# A nanobody against a transglycosylase SLT domain protein

The starting design is a 126-residue nanobody that sits against helices and adjoining loops of its target, a transglycosylase SLT domain-containing protein from Candidatus Saccharibacteria. Structures and outcomes here are all computed, with each change judged from a predicted interface rather than an experiment.

Target sequence: MRPALLKPKVAAVEAHTSASPKAAVEAAGADVCEGFRPLVAKYDWNVDIAMAVMKAESGCRTNTLGRNTNGTNDAGLFQVNSIHDTTDRRYQPEHNVALAYKIYAARSKWDSSGWKAWSVCLNGKVKCY

Starting nanobody: QVQLVESGGGLVQPGGSLRLSCAASGSMSRDYLYGWYRQAPGKQRELVAHISSDGKTKYADSVKGRFTISRDNAKNTVYLQMNSLKPEDTAVYYCNEILLLALLFDDDDDDDDTSWGQGTQVTVSS

This is the structural model for those sequences.
Amino acid sequence: MRPALLKPKVAAVEAHTSASPKAAVEAAGADVCEGFRPLVAKYDWNVDIAMAVMKAESGCRTNTLGRNTNGTNDAGLFQVNSIHDTTDRRYQPEHNVALAYKIYAARSKWDSSGWKAWSVCLNGKVKCY
Amino acid sequence: QVQLVESGGGLVQPGGSLRLSCAASGSMSRDYLYGWYRQAPGKQRELVAHISSDGKTKYADSVKGRFTISRDNAKNTVYLQMNSLKPEDTAVYYCNEILLLALLFDDDDDDDDTSWGQGTQVTVSS
């Protein structure tokens, strides 16, 4: 029965207990950034650094837009520049983080750190390397 | 899109030096590598050197120790200092940019979608 109807166990079942993925998300709602940690952790980078970069770039808001003087813009959680993707998919959390990881990985093959793709790492606002 | 213009080529004797310049029409983004390429008559275009936004460089084996790539971000310019020139260095030299993200894919940069400028001729002859 998936009936939403049976509630009676609510009070007795505080042993309903284990922090489900939803409960973890709700707990992270007091810190909106932590709600994204499962997504960020899917990728092969230092997750704590990635979370710090994301917070510094967007405040962990999915709809953040920065406009640049050269006509490009930066969008979403990691402020991905429009030269990488001009579409509004950059506002979608999963797409934005996936693209940010690709940018990180490409730079890691060339520079001393993939984090050099983000100015918050270059100027020391975030300690990335 | 940034336009790139090459200059500084010329005729030089073997063992001589030249400095090539690649002027960008606007700010050089950290999301690109900038590079020098060359094409001798009847040959395929080949990489000479790349430079990243933080100054990391890579060179073709044939030019290591003789050529130095550098960049001046304030002037939006990339340079190729060529020393100990040999007749085999005779070619048209091109500057171009490659998006770092594109390097993860095999290549859509095999020239079909890349616009090449006229380049600058370097001739090493006695």
């Amino acid at each position: 029965m998936r009936p939403a109807l049976l509630k009676p166990k609510v009070a007795a079942v505080e042993a309903h207990t284990s922090a489900s993925p939803k409960a973890a998300v709700e707990a992270a709602g007091a810190d909106v950034c932590e709600g994204f940690r499962p997504l960020v952790a899917k990728y092969d980078w230092n997750v704590d650094i990635a979370m710090a970069v994301m917070k510094a770039e967007s405040g962990c808001r999915t709809n953040t837009l920065g406009r640049n003087t050269n006509g490009t813009n930066d969008a979403g959680l990691f402020q991905v520049n429009s030269i990488h993707d001009t579409t509004d998919r950059r506002y979608q959390p999963e797409h934005n983080v996936a693209l940010a990881y690709k940018i990180y990985a490409a730079r890691s093959k060339w520079d001393s750190s993939g984090w050099k793709a983000w100015s918050v790492c270059l100027n020391g606002k975030v300690k990335c390397y | 899109q940034v336009q790139l213009v090459e200059s500084g080529g010329g005729l030089v004797q073997p063992g001589g030096s030249l400095r090539l310049s690649c002027a960008a029409s606007g700010s050089m983004s950290r999301d690109y590598l900038y590079g020098w390429y060359r094409q001798a008559p009847g040959k395929q275009r080949e990489l000479v050197a790349h430079i990243s936004s933080d100054g990391k460089t890579k060179y073709a084996d044939s030019v290591k120790g003789r050529f130095t790539i550098s960049r001046d971000n304030a002037k939006n310019t990339v340079y190729l200092q060529m020393n100990s020139l040999k007749p085999e260095d005779t070619a048209v030299y091109y500057c171009n940019e490659i998006l770092l993200l594109a390097l993860l894919f095999d290549d859509d940069d095999d020239d079909d979608d890349t616009s090449w400028g006229q380049g600058t001729q370097v001739t090493v002859s006695s």

Numbering is sequential along each chain, not by an antibody scheme. The binder's L33, H50, K56, K58, L100 and L103 gather around target W110. Binder D31 and L99 lie against target I83 and H84, while binder L101 and L104 meet target K102. Binder R30 and S53 hydrogen-bond to target R107, and binder D54 forms a salt bridge with target K116.

Every replacement is made in the binder, and each mutant is built from and compared with the current lead, the best design so far.

## K56N

What happens when K56 in CDR2 becomes asparagine? Predicted binding is essentially unchanged. The lysine rests against target W110 and D111, whereas the shorter, neutral asparagine only grazes these and S112. Binder Y32 gains contact with target I83. The lysine seems dispensable, but the starting design remains the lead.

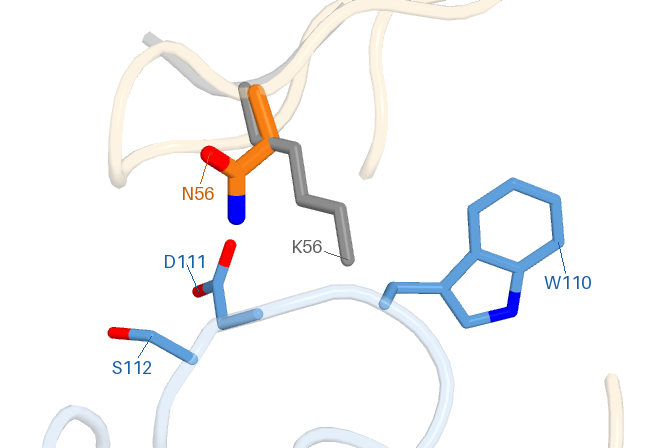
K56N near target W110, D111 and S112, with the old side chain gray, the new one orange and target residues blue. Each close-up shows one of several predicted models, with close polar atoms joined by dashes; a bond that most other predictions lack is treated as absent in the text.

## L100W

How does tryptophan fare in place of L100 in CDR3? The mutant ranks far worse. Leucine nestles against target R107 and W110, and with tryptophan the binder has no reliable predicted placement. The double ring is probably too bulky for this space, and the leucine stays.

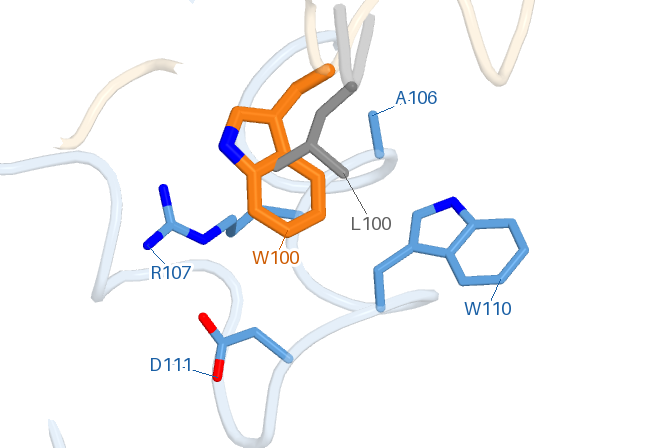
L100W with target A106, R107, W110 and D111.

## L104Y and F105Y

What if L104 and F105 in CDR3 both become tyrosine? The pair is computed to be favorable. The pose shifts, and Y104 keeps the leucine's contacts with target K102 and A106 while adding A105. F105 has no steady partner, but Y105 lies against target K102 and hydrogen-bonds to it. Binder Y32 also meets target I83.

Tyrosine plausibly suits a lysine neighbor by offering a ring for its carbon chain and a hydroxyl for its tip. Neither replacement can be credited alone, and both enter the new lead.

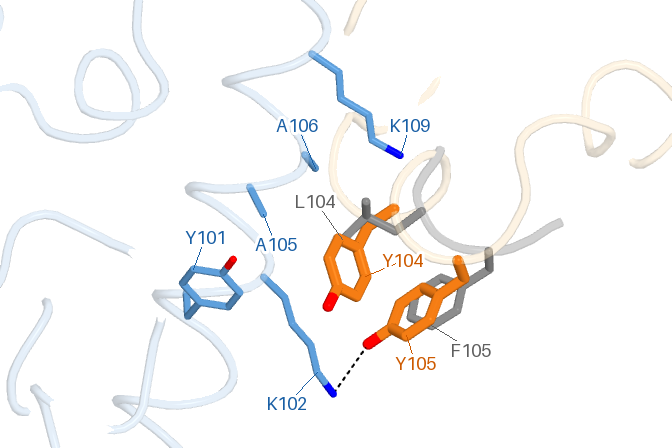
L104Y and F105Y with target K102, A105, A106 and K109.

## L101Y

And tyrosine for L101, in the same loop? Predicted binding is reduced. The ring retains the leucine's contacts with target H84, K102 and I103 and also reaches target L99. However, the pose shifts and binder Y104 loses target A105. Fitting the larger side chain may cost its neighbors more than it gains, so the lead is kept.

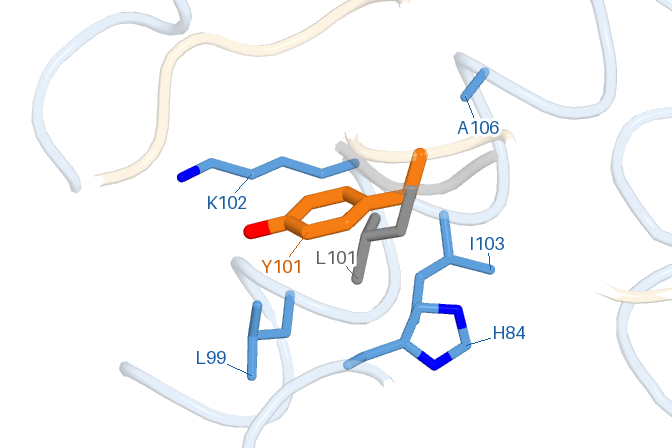
L101Y among target H84, L99, K102, I103 and A106.

## L33F

What does phenylalanine do in place of L33 in CDR1? It is predicted to be severely damaging. Leucine sits against target W110, and the mutant finds no convincing docking arrangement. Aromatic rings can pair well, but there may be no room for one among the binder residues surrounding this tryptophan. L33 is retained.

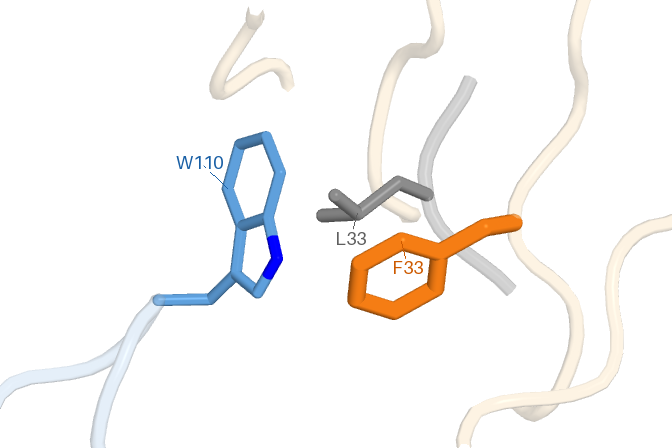
L33F beside target W110.

## R30M

How does the design respond to methionine for R30 in CDR1? It ranks much worse, and the lead stands. R30 hydrogen-bonds through its backbone to target R107, despite their like charges, bonds to the backbone of target K116 and A117, and touches L122. The mutant's placement is uncertain. Methionine is long too, but lacks arginine's hydrogen-bond donors, which probably anchor this loop.

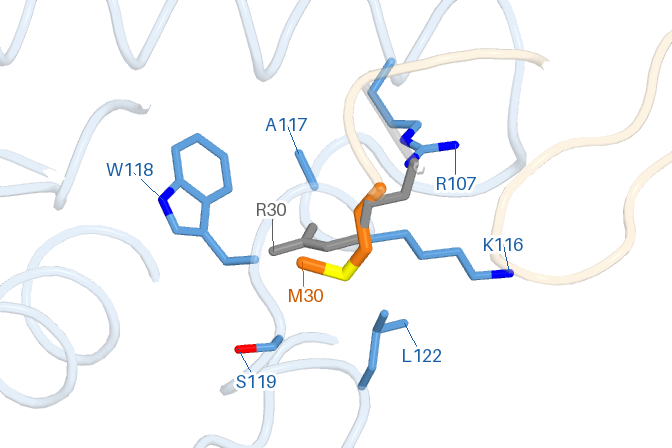
R30M with target R107, K116, A117 and L122.

## L99R

What follows when L99 in CDR3 becomes arginine? Predicted binding is sharply reduced. Leucine covers target I83 and H84, and with arginine no dependable complex emerges. A long, charged side chain is likely a poor match for this largely nonpolar contact, and it is not adopted.

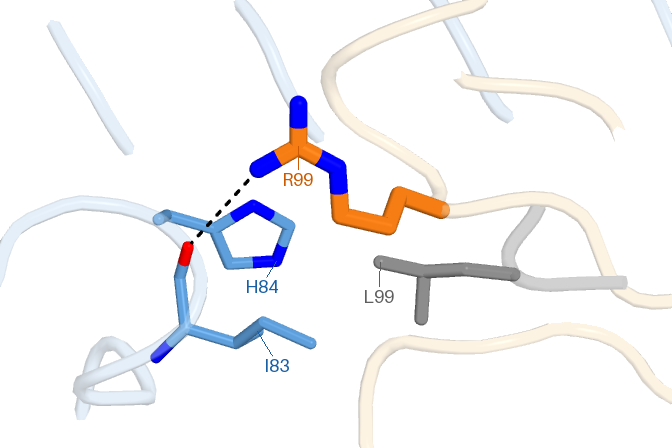
L99R next to target I83 and H84.

## L33P

What about proline at position 33 in CDR1? This replacement is computed to be highly unfavorable and is dropped. No trustworthy pose remains to show what becomes of the leucine's contact with target W110. Proline has less reach and constrains the backbone. Taken with L33F, this suggests that leucine's shape matters beyond its being nonpolar.

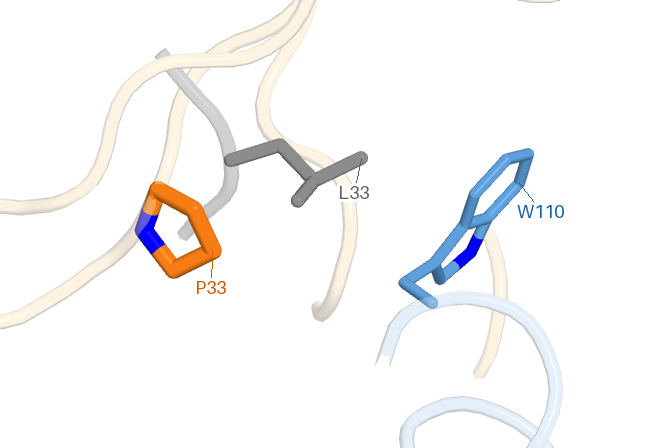
L33P beside target W110.

## Y32G

How does glycine do in place of Y32 in CDR1? The mutant ranks far below the lead, which keeps its tyrosine. That ring leans on target I83, and without it the binder cannot be placed with confidence. Glycine removes the side chain and frees the backbone, so both lost contact and a looser loop could contribute.

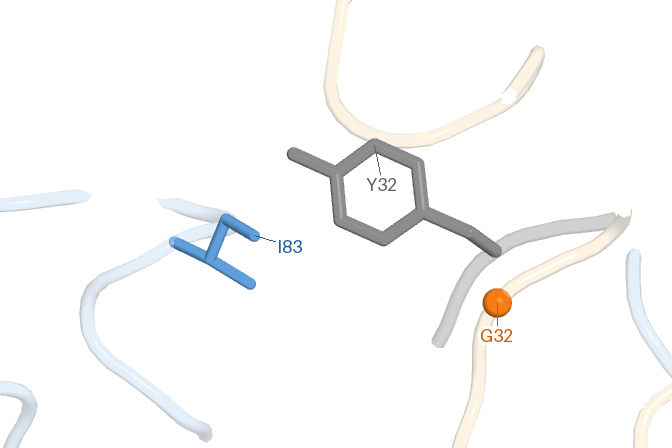
Y32G near target I83.

## D54K

What does reversing a charge in CDR2 with D54K do? Predicted binding is reduced. Aspartate lies near the like-charged target D111, but hydrogen-bonds to S112 and forms a salt bridge with K116. Lysine still touches D111, yet loses both bonds and brings positive charge close to K116. The pose shifts, and binder Y32 leaves target I83. Pairing with K116 and S112 appears to outweigh any repulsion from D111, and D54 stays.

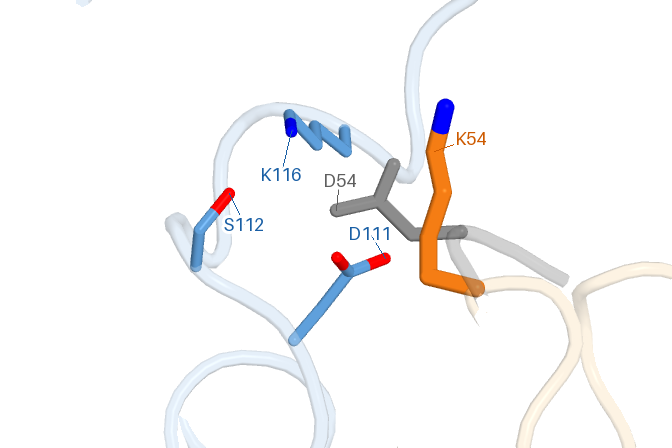
D54K with target D111, S112 and K116.

## R30D

And a reversal in CDR1, with R30D? It is predicted to be very damaging, leaving the lead as it is. A negative charge might seem suited to nearby target R107, but the mutant has no well-defined pose. Like methionine, aspartate cannot donate side-chain hydrogen bonds to the backbone of target K116 and A117, a plausible cause of both results.

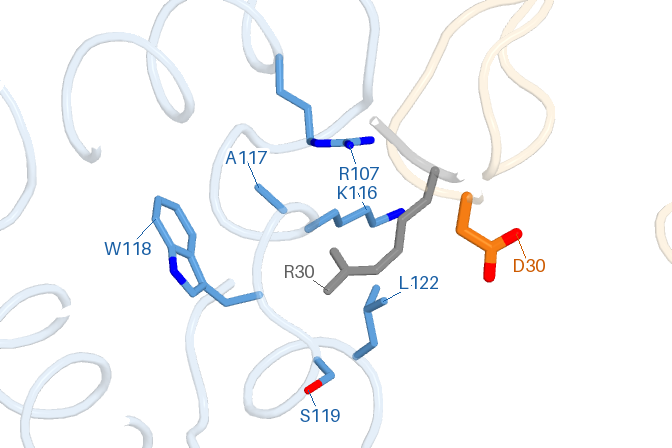
R30D with target R107, K116, A117 and L122.

## L99V and Y105R

What comes of combining L99V and Y105R in CDR3? The mutant ranks far worse and is set aside. Its position on the target is unresolved. Valine may be too short to cover target I83 and H84 as leucine does, while arginine puts a positive charge where tyrosine bonds to target K102. Either or both could be responsible.

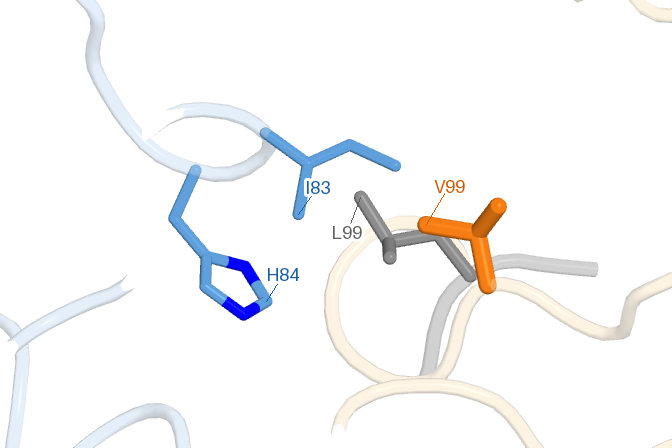
L99V, from the paired mutant, near target I83 and H84.

## D31L

How does leucine fare for D31 in CDR1? Predicted binding is greatly reduced. In the current lead, aspartate touches target H84 and forms a salt bridge with R107, whereas the mutant yields no credible pose. Leucine gives up that bridge, perhaps without providing anything in return, and is not carried forward.

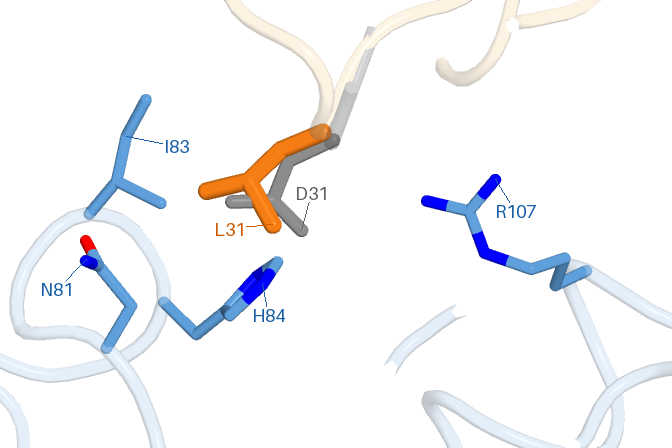
D31L with target N81, I83, H84 and R107.

## D31Y

What about tyrosine at the same position? D31Y is predicted to be advantageous and becomes the current lead. It also gives up the salt bridge with target R107, but spreads across target N81, I83 and H84. Elsewhere, binder S53 gains a hydrogen bond to target D111, binder D54 gains one to the backbone of target S112, and binder R30 no longer has its charge close to target R107.

The bridge is therefore not essential. A broad ring with a polar tip seems to suit this partly polar patch in a way leucine does not.

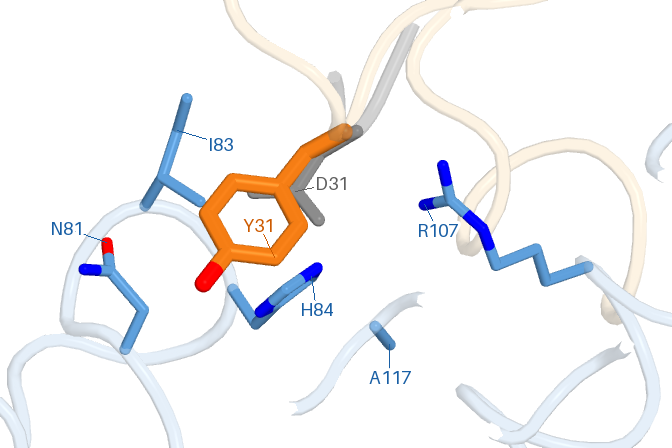
D31Y with target N81, I83, H84 and R107.

## D54E and D113P

What happens with D54E in CDR2 plus D113P in CDR3? The pair is predicted to be tolerated, with no clear gain, so the lead is unchanged. Glutamate preserves the salt bridge with target K116 and the hydrogen bonds to S112, though binder S53 loses its bond to target D111. Binder position 113 has no lasting target contact with either residue. Alongside D54K, this suggests that charge matters more than length at 54.

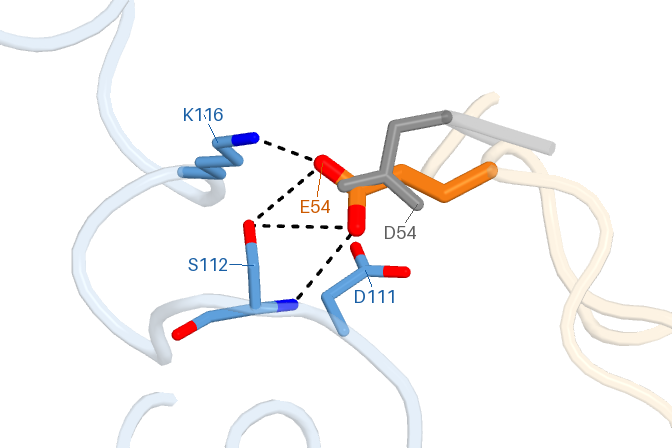
D54E, from the paired mutant, with target D111, S112 and K116.

## Y31V and Y32L

How do Y31V and Y32L fare together in CDR1? They are computed to be strongly unfavorable, and both tyrosines stay. Y31 covers target N81, I83 and H84, with Y32 also on I83, and the mutant lacks a reliable pose. Smaller aliphatic side chains probably cover this patch poorly, though the two effects cannot be separated.

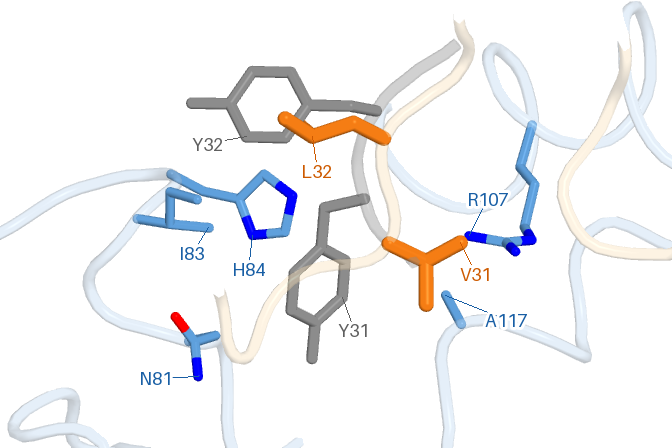
Y31V and Y32L with target N81, I83 and H84.

## K56T

What does threonine do in place of K56 in CDR2? The mutant ranks better and takes over as the lead. Lysine here rests on target D111, while threonine only brushes W110, D111 and S112. Binder K58 gains a hydrogen bond to the backbone of target K109, which may account for the benefit. Asparagine makes similarly light contacts without a gain, albeit in an earlier design, so shortening alone is not a sufficient explanation.

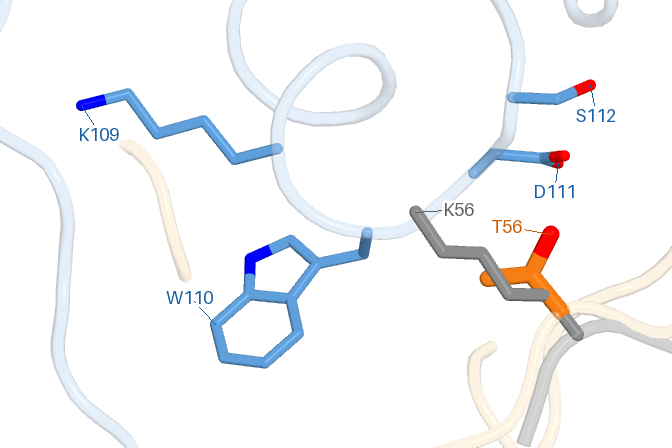
K56T with target K109, W110, D111 and S112.

## The resulting design

The best design carries D31Y, K56T, L104Y and F105Y. It ranks far better than the start, and its interface is predicted with confidence.

Final nanobody: QVQLVESGGGLVQPGGSLRLSCAASGSMSRYYLYGWYRQAPGKQRELVAHISSDGTTKYADSVKGRFTISRDNAKNTVYLQMNSLKPEDTAVYYCNEILLLALYYDDDDDDDDTSWGQGTQVTVSS

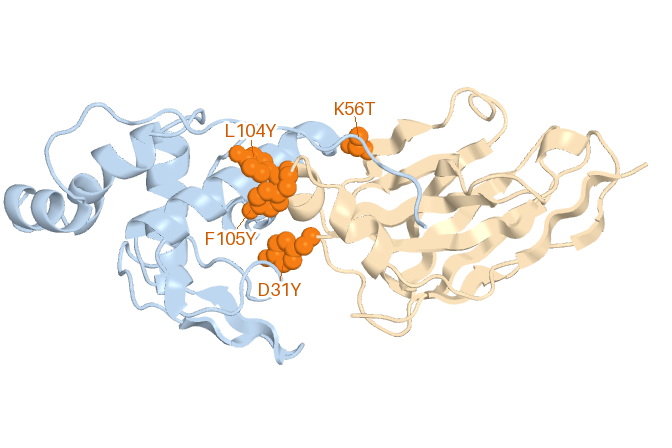
The final complex, with the target pale blue, the binder pale orange and side chains that differ from the start as orange spheres.

## What this target wants from a binder

The predictions favor a close-fitting nonpolar surround for target W110, supplied by binder L33, H50, L100 and L103, with K58 alongside. They disfavor larger rings at 33 and 100, and proline at 33.

Over target I83 and H84, they favor tyrosines at binder 31 and 32 and leucine at 99. Leucine at 31, glycine at 32 and arginine at 99 are choices to avoid. Along the target helix bearing K102 and A105, tyrosines at binder 104 and 105 are favored as a pair, while 101 does better as leucine than as tyrosine.

Among polar contacts, the predictions favor arginine at binder 30, bonding to target R107 and the A117 backbone, over methionine or aspartate. Binder 54 is best kept acidic, facing target K116 and S112, and threonine is preferred to lysine at 56. Throughout, the favored side chain is the one that fits its own patch, since added bulk or an opposite charge nearby does not by itself improve predicted binding.